# Side-chain recognition at a PspA-associated domain

An acidic protein surface with exposed backbone and scattered hydrophobic side chains poses a mixed chemical problem. A partner must cover the nonpolar patches while replacing the hydrogen bonds that polar groups lose when water is displaced. Here an 83-residue helical minibinder faced such a site on a PspA-associated domain-containing protein from Actinomycetota. All structures and binding effects below were predicted by computation, and none was measured.

Target sequence, possibly a single domain of the protein: MIVRISGEGQYRLADDVIDQVNQLDAALEGALGGTEQEFRTALSALLSRVRADGQLLDDEELLESDVILPGEDASADDVRGMLTDEGLLPG

Starting binder: MLEELRRLHEEHFARVRANEGSPERMKRIIREFIERAVELSPRVRPLGERYVKWVNMAAAKGSVRLLVARIVTFYLEAKKILQ

The predicted pose of the binder on its target:
């Protein structure tokens, strides 16, 4: 799975971490109805997990992204705008 | 300039969400937004050129989810350039 964090770069995630990332994505979606602090914590947790478990890819690799995530400066309204029926991640 | 970018985004984003049945129409609308943003400021052009490539790829896959994400993240990055 190739995940891009907007304004930062692309990461390759192994299949065995996808369930954990999906749980953090669901938590972020749930946090959209909560406080600003809950939203900030959930977004930071998701991005931190991608950075920690992902392998940073060279920017010169023009790979298609499977998932695009906003940067930490995104608002709750920005994230809400990115949601489709599947949330931010497929599945 | 930021206010005009915001209005352009709201207009094109609404059209993109109204056209989720057609990734090709979504692509055209997003590319229009990118072009309008570059017209506001040439400093956005390098970003716009990268996003045109990504938007073309997302549309070729028929991915509504990626197309929605691209218009939002392009707007966020363009805002930072224009601040």
């Amino acid at each position: 799975m190739i995940v891009r964090i907007s304004g930062e770069g692309q990461y390759r995630l192994a299949d065995d971490v996808i369930d954990q990332v999906n749980q953090l994505d669901a938590a972020l979606e749930g946090a959209l109805g909560g406080t600003e602090q809950e939203f900030r914590t959930a977004l930071s947790a998701l991005l931190s997990r991608v950075r920690a478990d992902g392998q940073l890819l060279d920017d010169e690799e023009l790979l298609e992204s499977d998932v695009i995530l906003p940067g930490e400066d995104a608002s709750a309204d920005d994230v809400r705008g990115m949601l489709t029926d599947e949330g931010l991640l497929p599945g | 300039m930021l206010e005009e970018l915001r209005r352009l985004h709201e207009e094109h984003f609404a059209r993109v969400r109204a056209n989720e049945g057609s990734p090709e129409r979504m692509k055209r609308i997003i590319r229009e937004f990118i072009e309008r943003a570059v017209e506001l400021s040439p400093r956005v052009r390098p970003l716009g050129e990268r996003y045109v490539k990504w938007v073309n790829m997302a549309a070729a896959k028929g991915s509504v989810r990626l197309l929605v994400a691209r218009i939002v993240t392009f707007y966020l990055e363009a805002k930072k350039i224009l601040q």

Every change was made in the binder. Each mutant was built from and compared with the baseline, the best design up to that point.

## F13->Y and P46->R

In the binder's first helix, F13 rested against target G81, while P46 in the third helix had no stable contact with the target. With tyrosine and arginine in their places, predicted binding was greatly improved, and this mutant became the baseline. Y13 kept the packing and added a hydrogen bond to the G81 backbone, whereas R46 found no steady partner. The new hydroxyl offered a plausible explanation, although the paired changes left the credit uncertain.

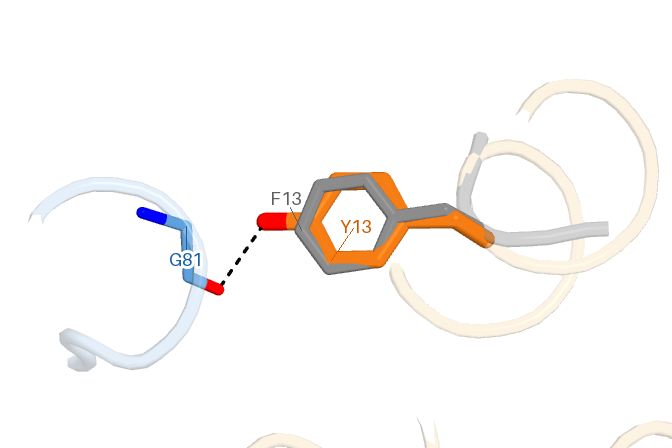
F13->Y beside target G81, with the old side chain gray, the new one orange and the target blue. The close-ups each come from a single predicted structure, whose polar contacts are dashed; the text counts only contacts that most of the models share.

## R65->V and L66->E

In helix 4, binder R65 formed a salt bridge with target E86 and hydrogen-bonded to the target backbone at D66 and L88. Its neighbor L66 touched target I68. Predicted affinity was far lower for the double mutant, which could not be placed reliably on the target. Removing a positive charge and adding a negative one probably suited this acidic region poorly.

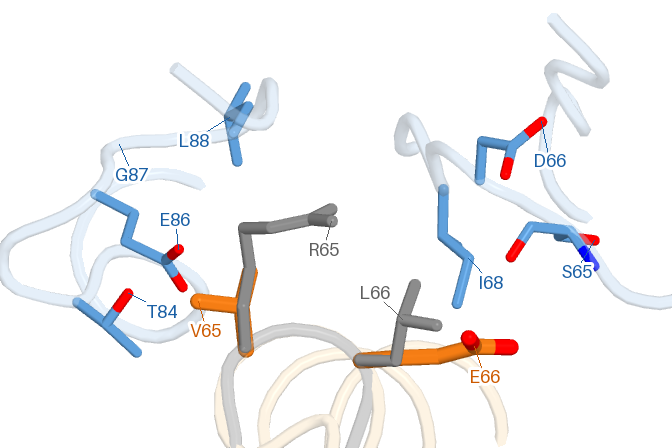
R65->V and L66->E, overlaid on the baseline pose near target D66, I68, E86 and L88.

## R17->Q and T73->V

Binder R17, in helix 1, hydrogen-bonded to the backbone of target L83, and T73, in helix 4, lay against target S6, I68 and M82. The mutant was a far poorer predicted binder, with no dependable bound arrangement. Glutamine may have been too short to reach the backbone, but this pair alone could not assign the loss.

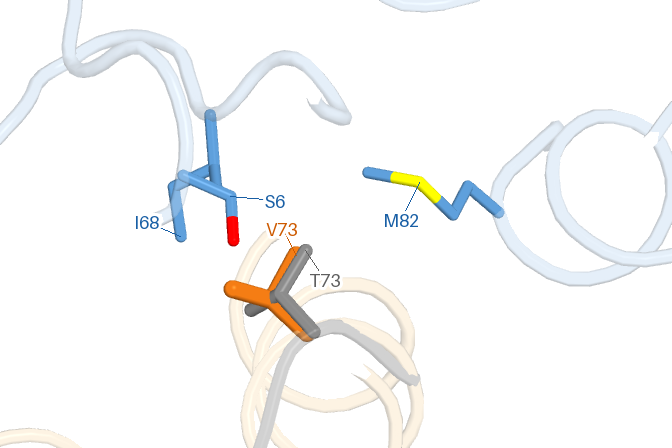
T73->V among target S6, I68 and M82.

## Y13->K and T73->D

Charged residues replaced binder Y13, which bonded to target G81, and T73, which touched target S6, I68 and M82. Predicted binding was sharply reduced. K13 only grazed G81. The new aspartate gained a salt bridge to target R4 and hydrogen bonds to S6, but left M82, and binder E77 and K80 lost polar contacts. The gains apparently could not repay these losses and the cost of desolvating a carboxylate.

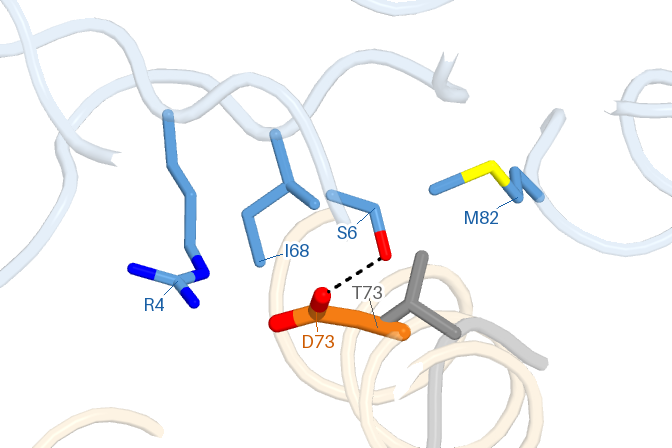
T73->D with target R4, S6, I68 and M82.

## E77->K

Binder E77, in helix 4, hydrogen-bonded to target S6 and lay against G7 in the same loop. After the charge reversal, the design was expected to be a much weaker binder. No reliable complex emerged. Lysine cannot accept a hydrogen bond through its side chain, which likely made it a poor partner for this loop.

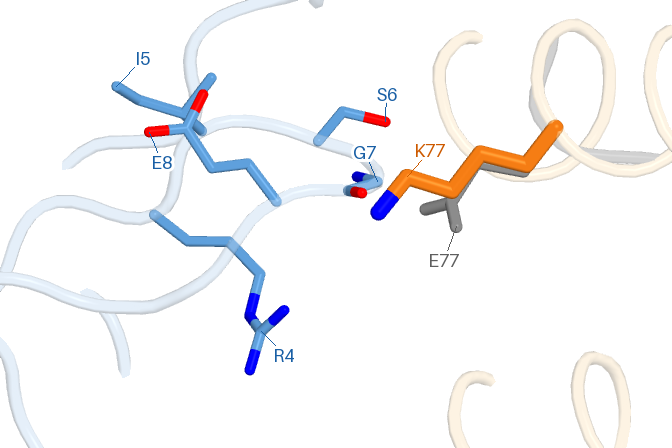
E77->K superimposed on the baseline pose near target R4, S6 and G7.

## R70->Q

Binder R70, in helix 4, touched target I68 and hydrogen-bonded to target S65, but sat near the like charge of target R4. Predicted affinity was higher with glutamine, and the change joined Y13 and R46 in the baseline. Q70 retained the I68 contact and hydrogen-bonded to R4. Helix 3 also engaged further: binder R50 met target L62, Y51 bonded to R4, and W54 bonded to the target L63 backbone. Exchanging repulsion for a hydrogen bond probably let the surfaces settle together.

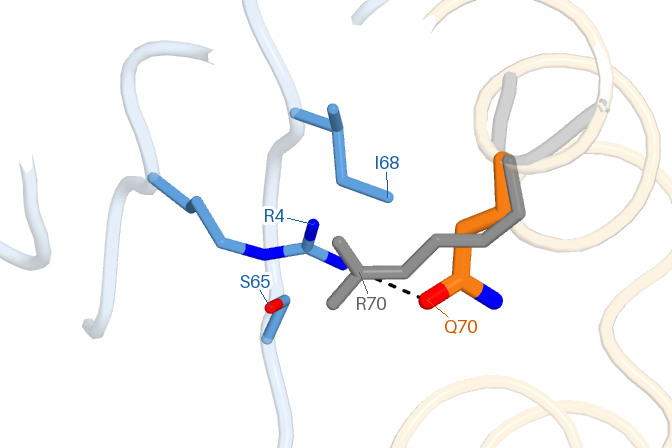
R70->Q with target R4, S65 and I68.

## T73->V and A78->S

Binder T73 contacted target S6, I68 and M82, whereas A78, further along helix 4, had no regular partner. Predicted binding was essentially unchanged, and the baseline was kept. Valine, similar in shape to threonine, touched the same residues, and S78 stayed out of the interface.

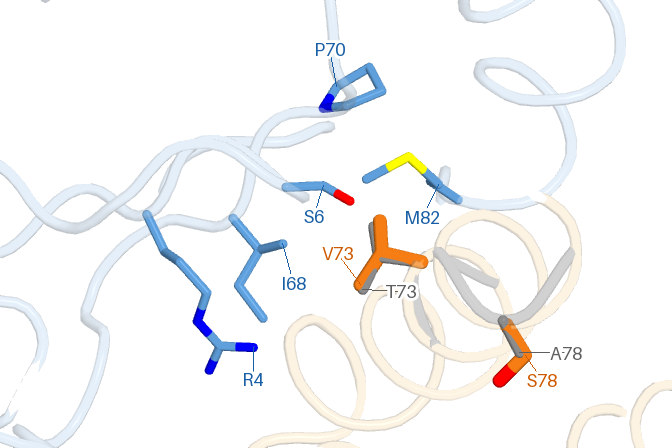
T73->V and A78->S, shown with target S6, I68 and M82.

## T73->V

Made alone, this change replaced a hydroxyl with a methyl group on the side chain facing target S6, I68 and M82. Predicted affinity stayed about level, and threonine was retained. The packing survived, suggesting that shape mattered more than the hydroxyl. This also implicated R17->Q in the earlier loss, although the baseline had since changed.

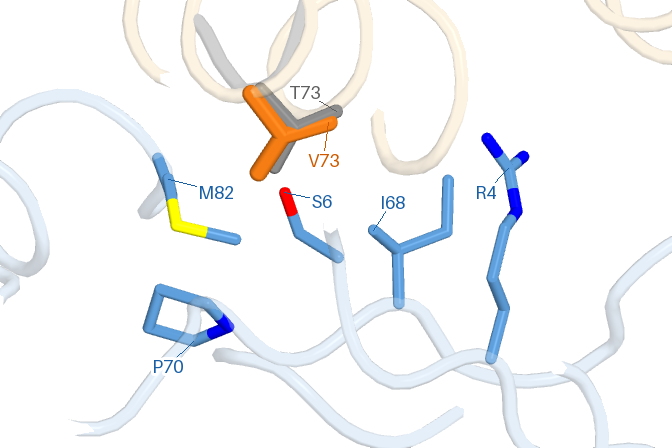
The single change T73->V beside target S6, I68 and M82.

## E77->R

In this baseline, binder E77 lay against target S6 and G7, hydrogen-bonding to the serine and to the glycine backbone. Arginine made a much poorer predicted binder that had no trustworthy placement. As with lysine, a positively charged donor seemed unable to stand in for an acceptor.

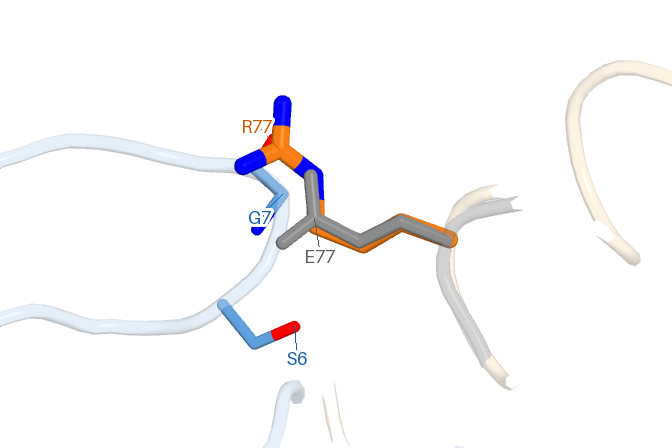
E77->R overlaid on the baseline pose at target S6 and G7.

## K61->S and E77->L

Binder K61, in helix 3, formed a salt bridge with target E64, while E77 held the target's S6 and G7. Predicted binding was greatly reduced, and the bound geometry was uncertain. Neither replacement could reproduce the original charged group, so either might have been responsible.

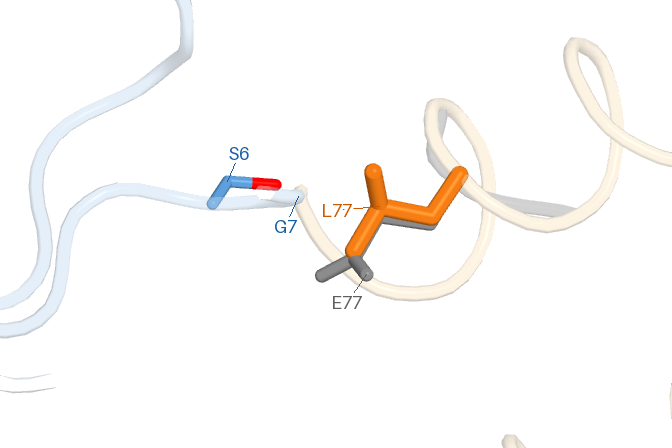
E77->L placed on the baseline pose next to target S6 and G7.

## Y13->K

Binder Y13 covered target G81 and bonded to its backbone. With lysine as the only change, predicted affinity was lower. K13 made no lasting contact, and new packing by binder A69 and V72 did not compensate. Glycine leaves the main chain accessible, which probably favored a flat ring over a flexible charged chain.

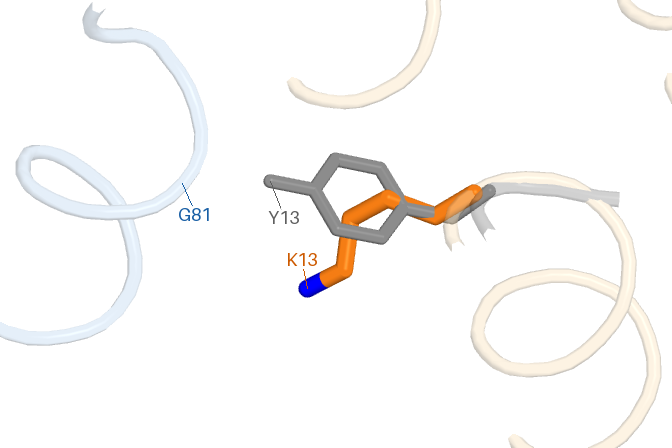
Y13->K beside target G81.

## R65->A and E77->R

Binder R65 engaged target D66, E86 and L88 through P90, and E77 engaged target S6 and G7. The mutant was expected to be a far weaker binder, and no convincing pose was found. Because E77->R had been very damaging alone, the result revealed little about alanine at position 65.

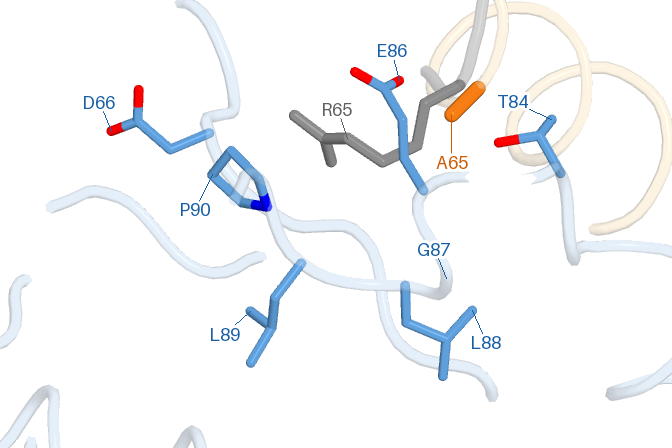
R65->A superimposed on the baseline pose among target D66, E86, L88 and P90.

## L66->N and E77->S

Binder L66 sat against V67 and I68 on a target strand, and E77 bonded to target S6 and G7. Predicted affinity was much lower. N66 traded hydrophobic packing for a hydrogen bond to the target S65 backbone, while S77 still bonded to S6 but lost G7. Binder R65 also lost its bond to target D66. Both sites plausibly contributed.

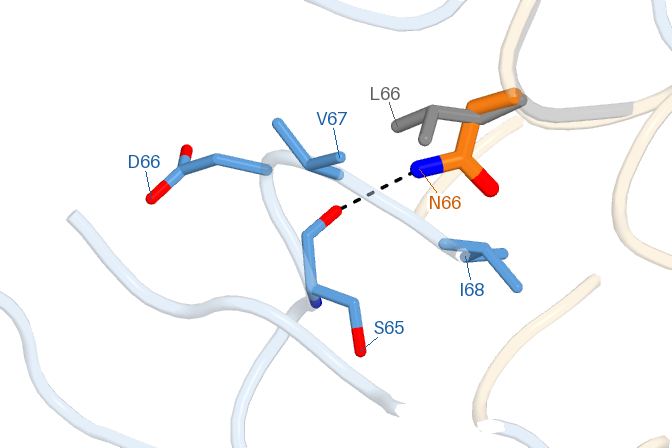
L66->N with target S65, D66, V67 and I68.

## R65->Q and V68->W

Binder R65 linked target D66, E86 and L88, while V68, a helical turn away, touched target M82 and T84. Together the changes left predicted binding greatly reduced. Q65 preserved the L88 backbone bond but neither the D66 bond nor the salt bridge. W68 touched only M82, and binder R17 lost its hold on target L83. Missing charge, excess bulk or both could have explained the result.

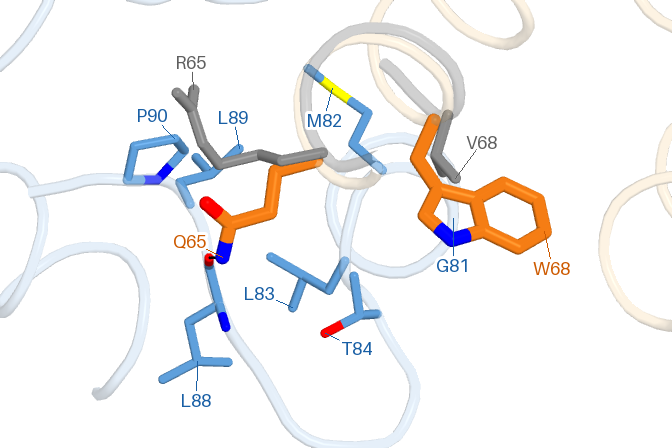
R65->Q and V68->W near target M82, L83, T84 and L88.

## R46->I and V68->R

Binder R46, initially unpaired, formed a salt bridge with target D59 in this baseline, and V68 lay against target M82 and T84. The mutant was a poorer predicted binder. I46 had no steady contact. R68 abandoned the valine's partners and bonded to the target L83 backbone, which binder R17 released. The new arginine thus seemed merely to take over an existing interaction.

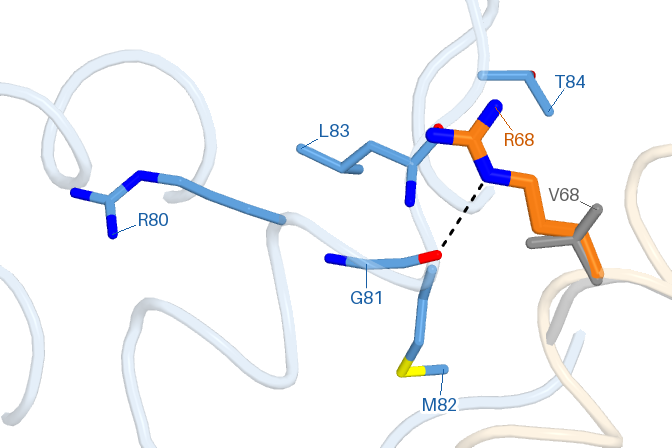
V68->R with target M82, L83 and T84.

## K53->N

In helix 3, binder K53 leaned on target L62. Asparagine left predicted binding about the same and was not carried forward. It also touched L62, suggesting that this contact did not require a charge.

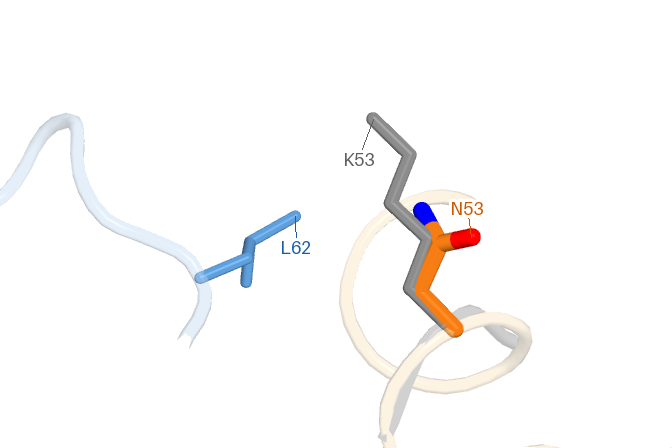
K53->N next to target L62.

## V44->L and K53->A

V44, in a binder loop, had no consistent target contact, while K53 touched target L62. Predicted affinity hardly moved, and the baseline stood. L44 remained unengaged, A53 only brushed L62, and binder Y51 lost its bond to target R4. Neither that bond nor the packing at position 53 appeared essential.

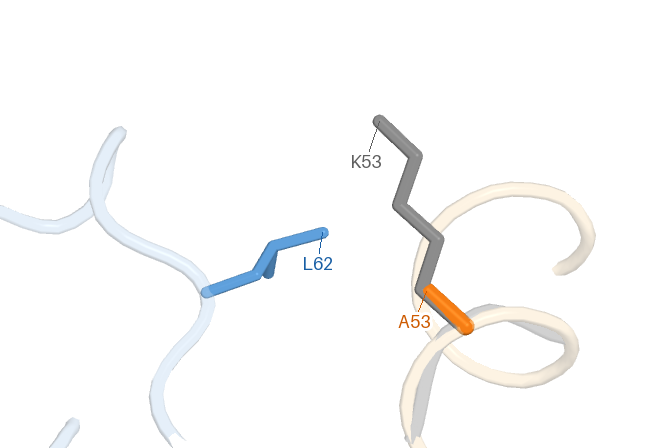
K53->A next to target L62.

## R46->P

This change restored the starting proline where binder R46 paired with target D59. The reversion was expected to be a weaker binder. P46 made no stable contact, so the lost salt bridge was a likely cause, though proline might also have altered the helix. Arginine therefore appeared useful in its own right in this baseline.

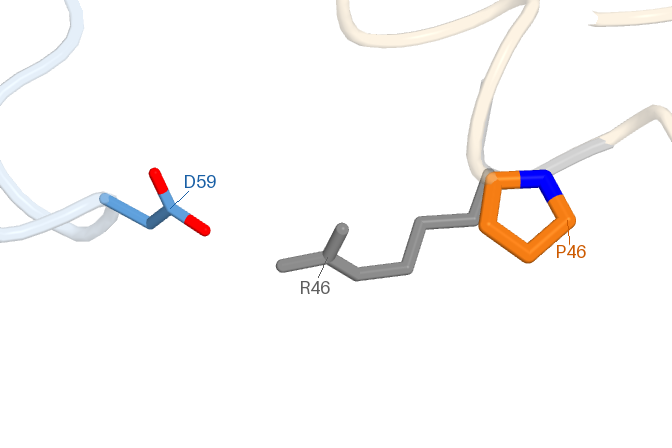
R46->P with target D59.

## L66->Y

Tyrosine replaced the binder leucine that rested on target V67 and I68. Predicted affinity was far lower. Y66 hydrogen-bonded to the target backbone at S65, D66 and V67 but gave up the hydrophobic packing, and binder R50 and Y51 lost contacts. As with asparagine, polar bonds seemed a poor substitute for a close aliphatic fit.

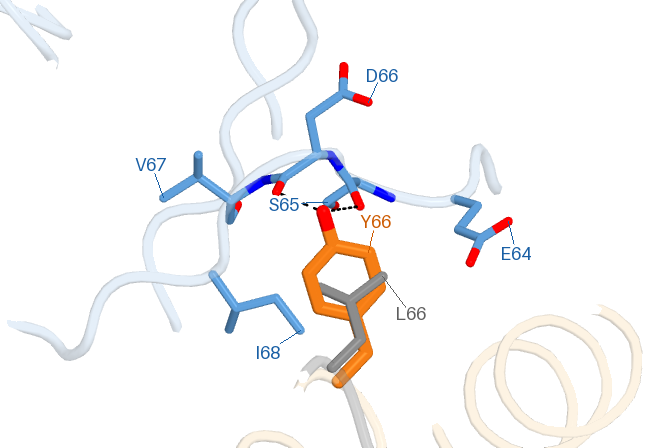
L66->Y alongside target E64 through I68.

## The resulting binder

The best design carried F13->Y, P46->R and R70->Q. It was a far better predicted binder than the starting sequence, and its interface was modelled with confidence.

Final binder: MLEELRRLHEEHYARVRANEGSPERMKRIIREFIERAVELSPRVRRLGERYVKWVNMAAAKGSVRLLVAQIVTFYLEAKKILQ

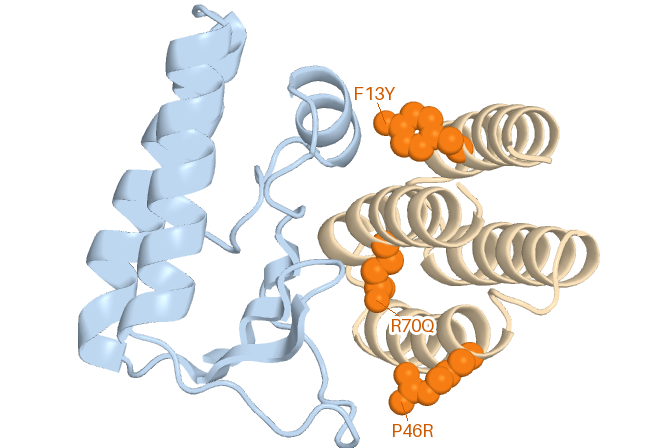
The final complex, with the target pale blue, the binder pale orange and the changed side chains as orange spheres.

## What the target asked of a binder

The predictions favored a compact, largely nonpolar center on binder helix 4, with L66, V68, A69, V72 and T73 covering target V67, I68 and M82. Leucine was preferred at position 66, while position 73 accepted threonine or valine. At binder position 70, facing target R4, neutral glutamine was favored over arginine.

Around this center, the favored designs matched polar groups locally. Binder Y13, R17 and R65 hydrogen-bonded to exposed target backbone, and E77 offered a carboxylate to target S6 and G7. Binder R46 and R50 paired with target D59, and binder K61, R65 and K80 with target E64, E86 and D73, respectively. Single changes supported the choices at binder positions 13, 46, 66, 70 and 77, whereas evidence for 17, 61, 65 and 68 came only from pairs. Position 53 was permissive.

The predictions argued against positive charge at binder positions 70 and 77, lysine at 13, and bulky or polar replacements at 66 and, less certainly, 68. New hydrogen bonds were favored when they preserved the existing packing, and disfavored when they came at its expense.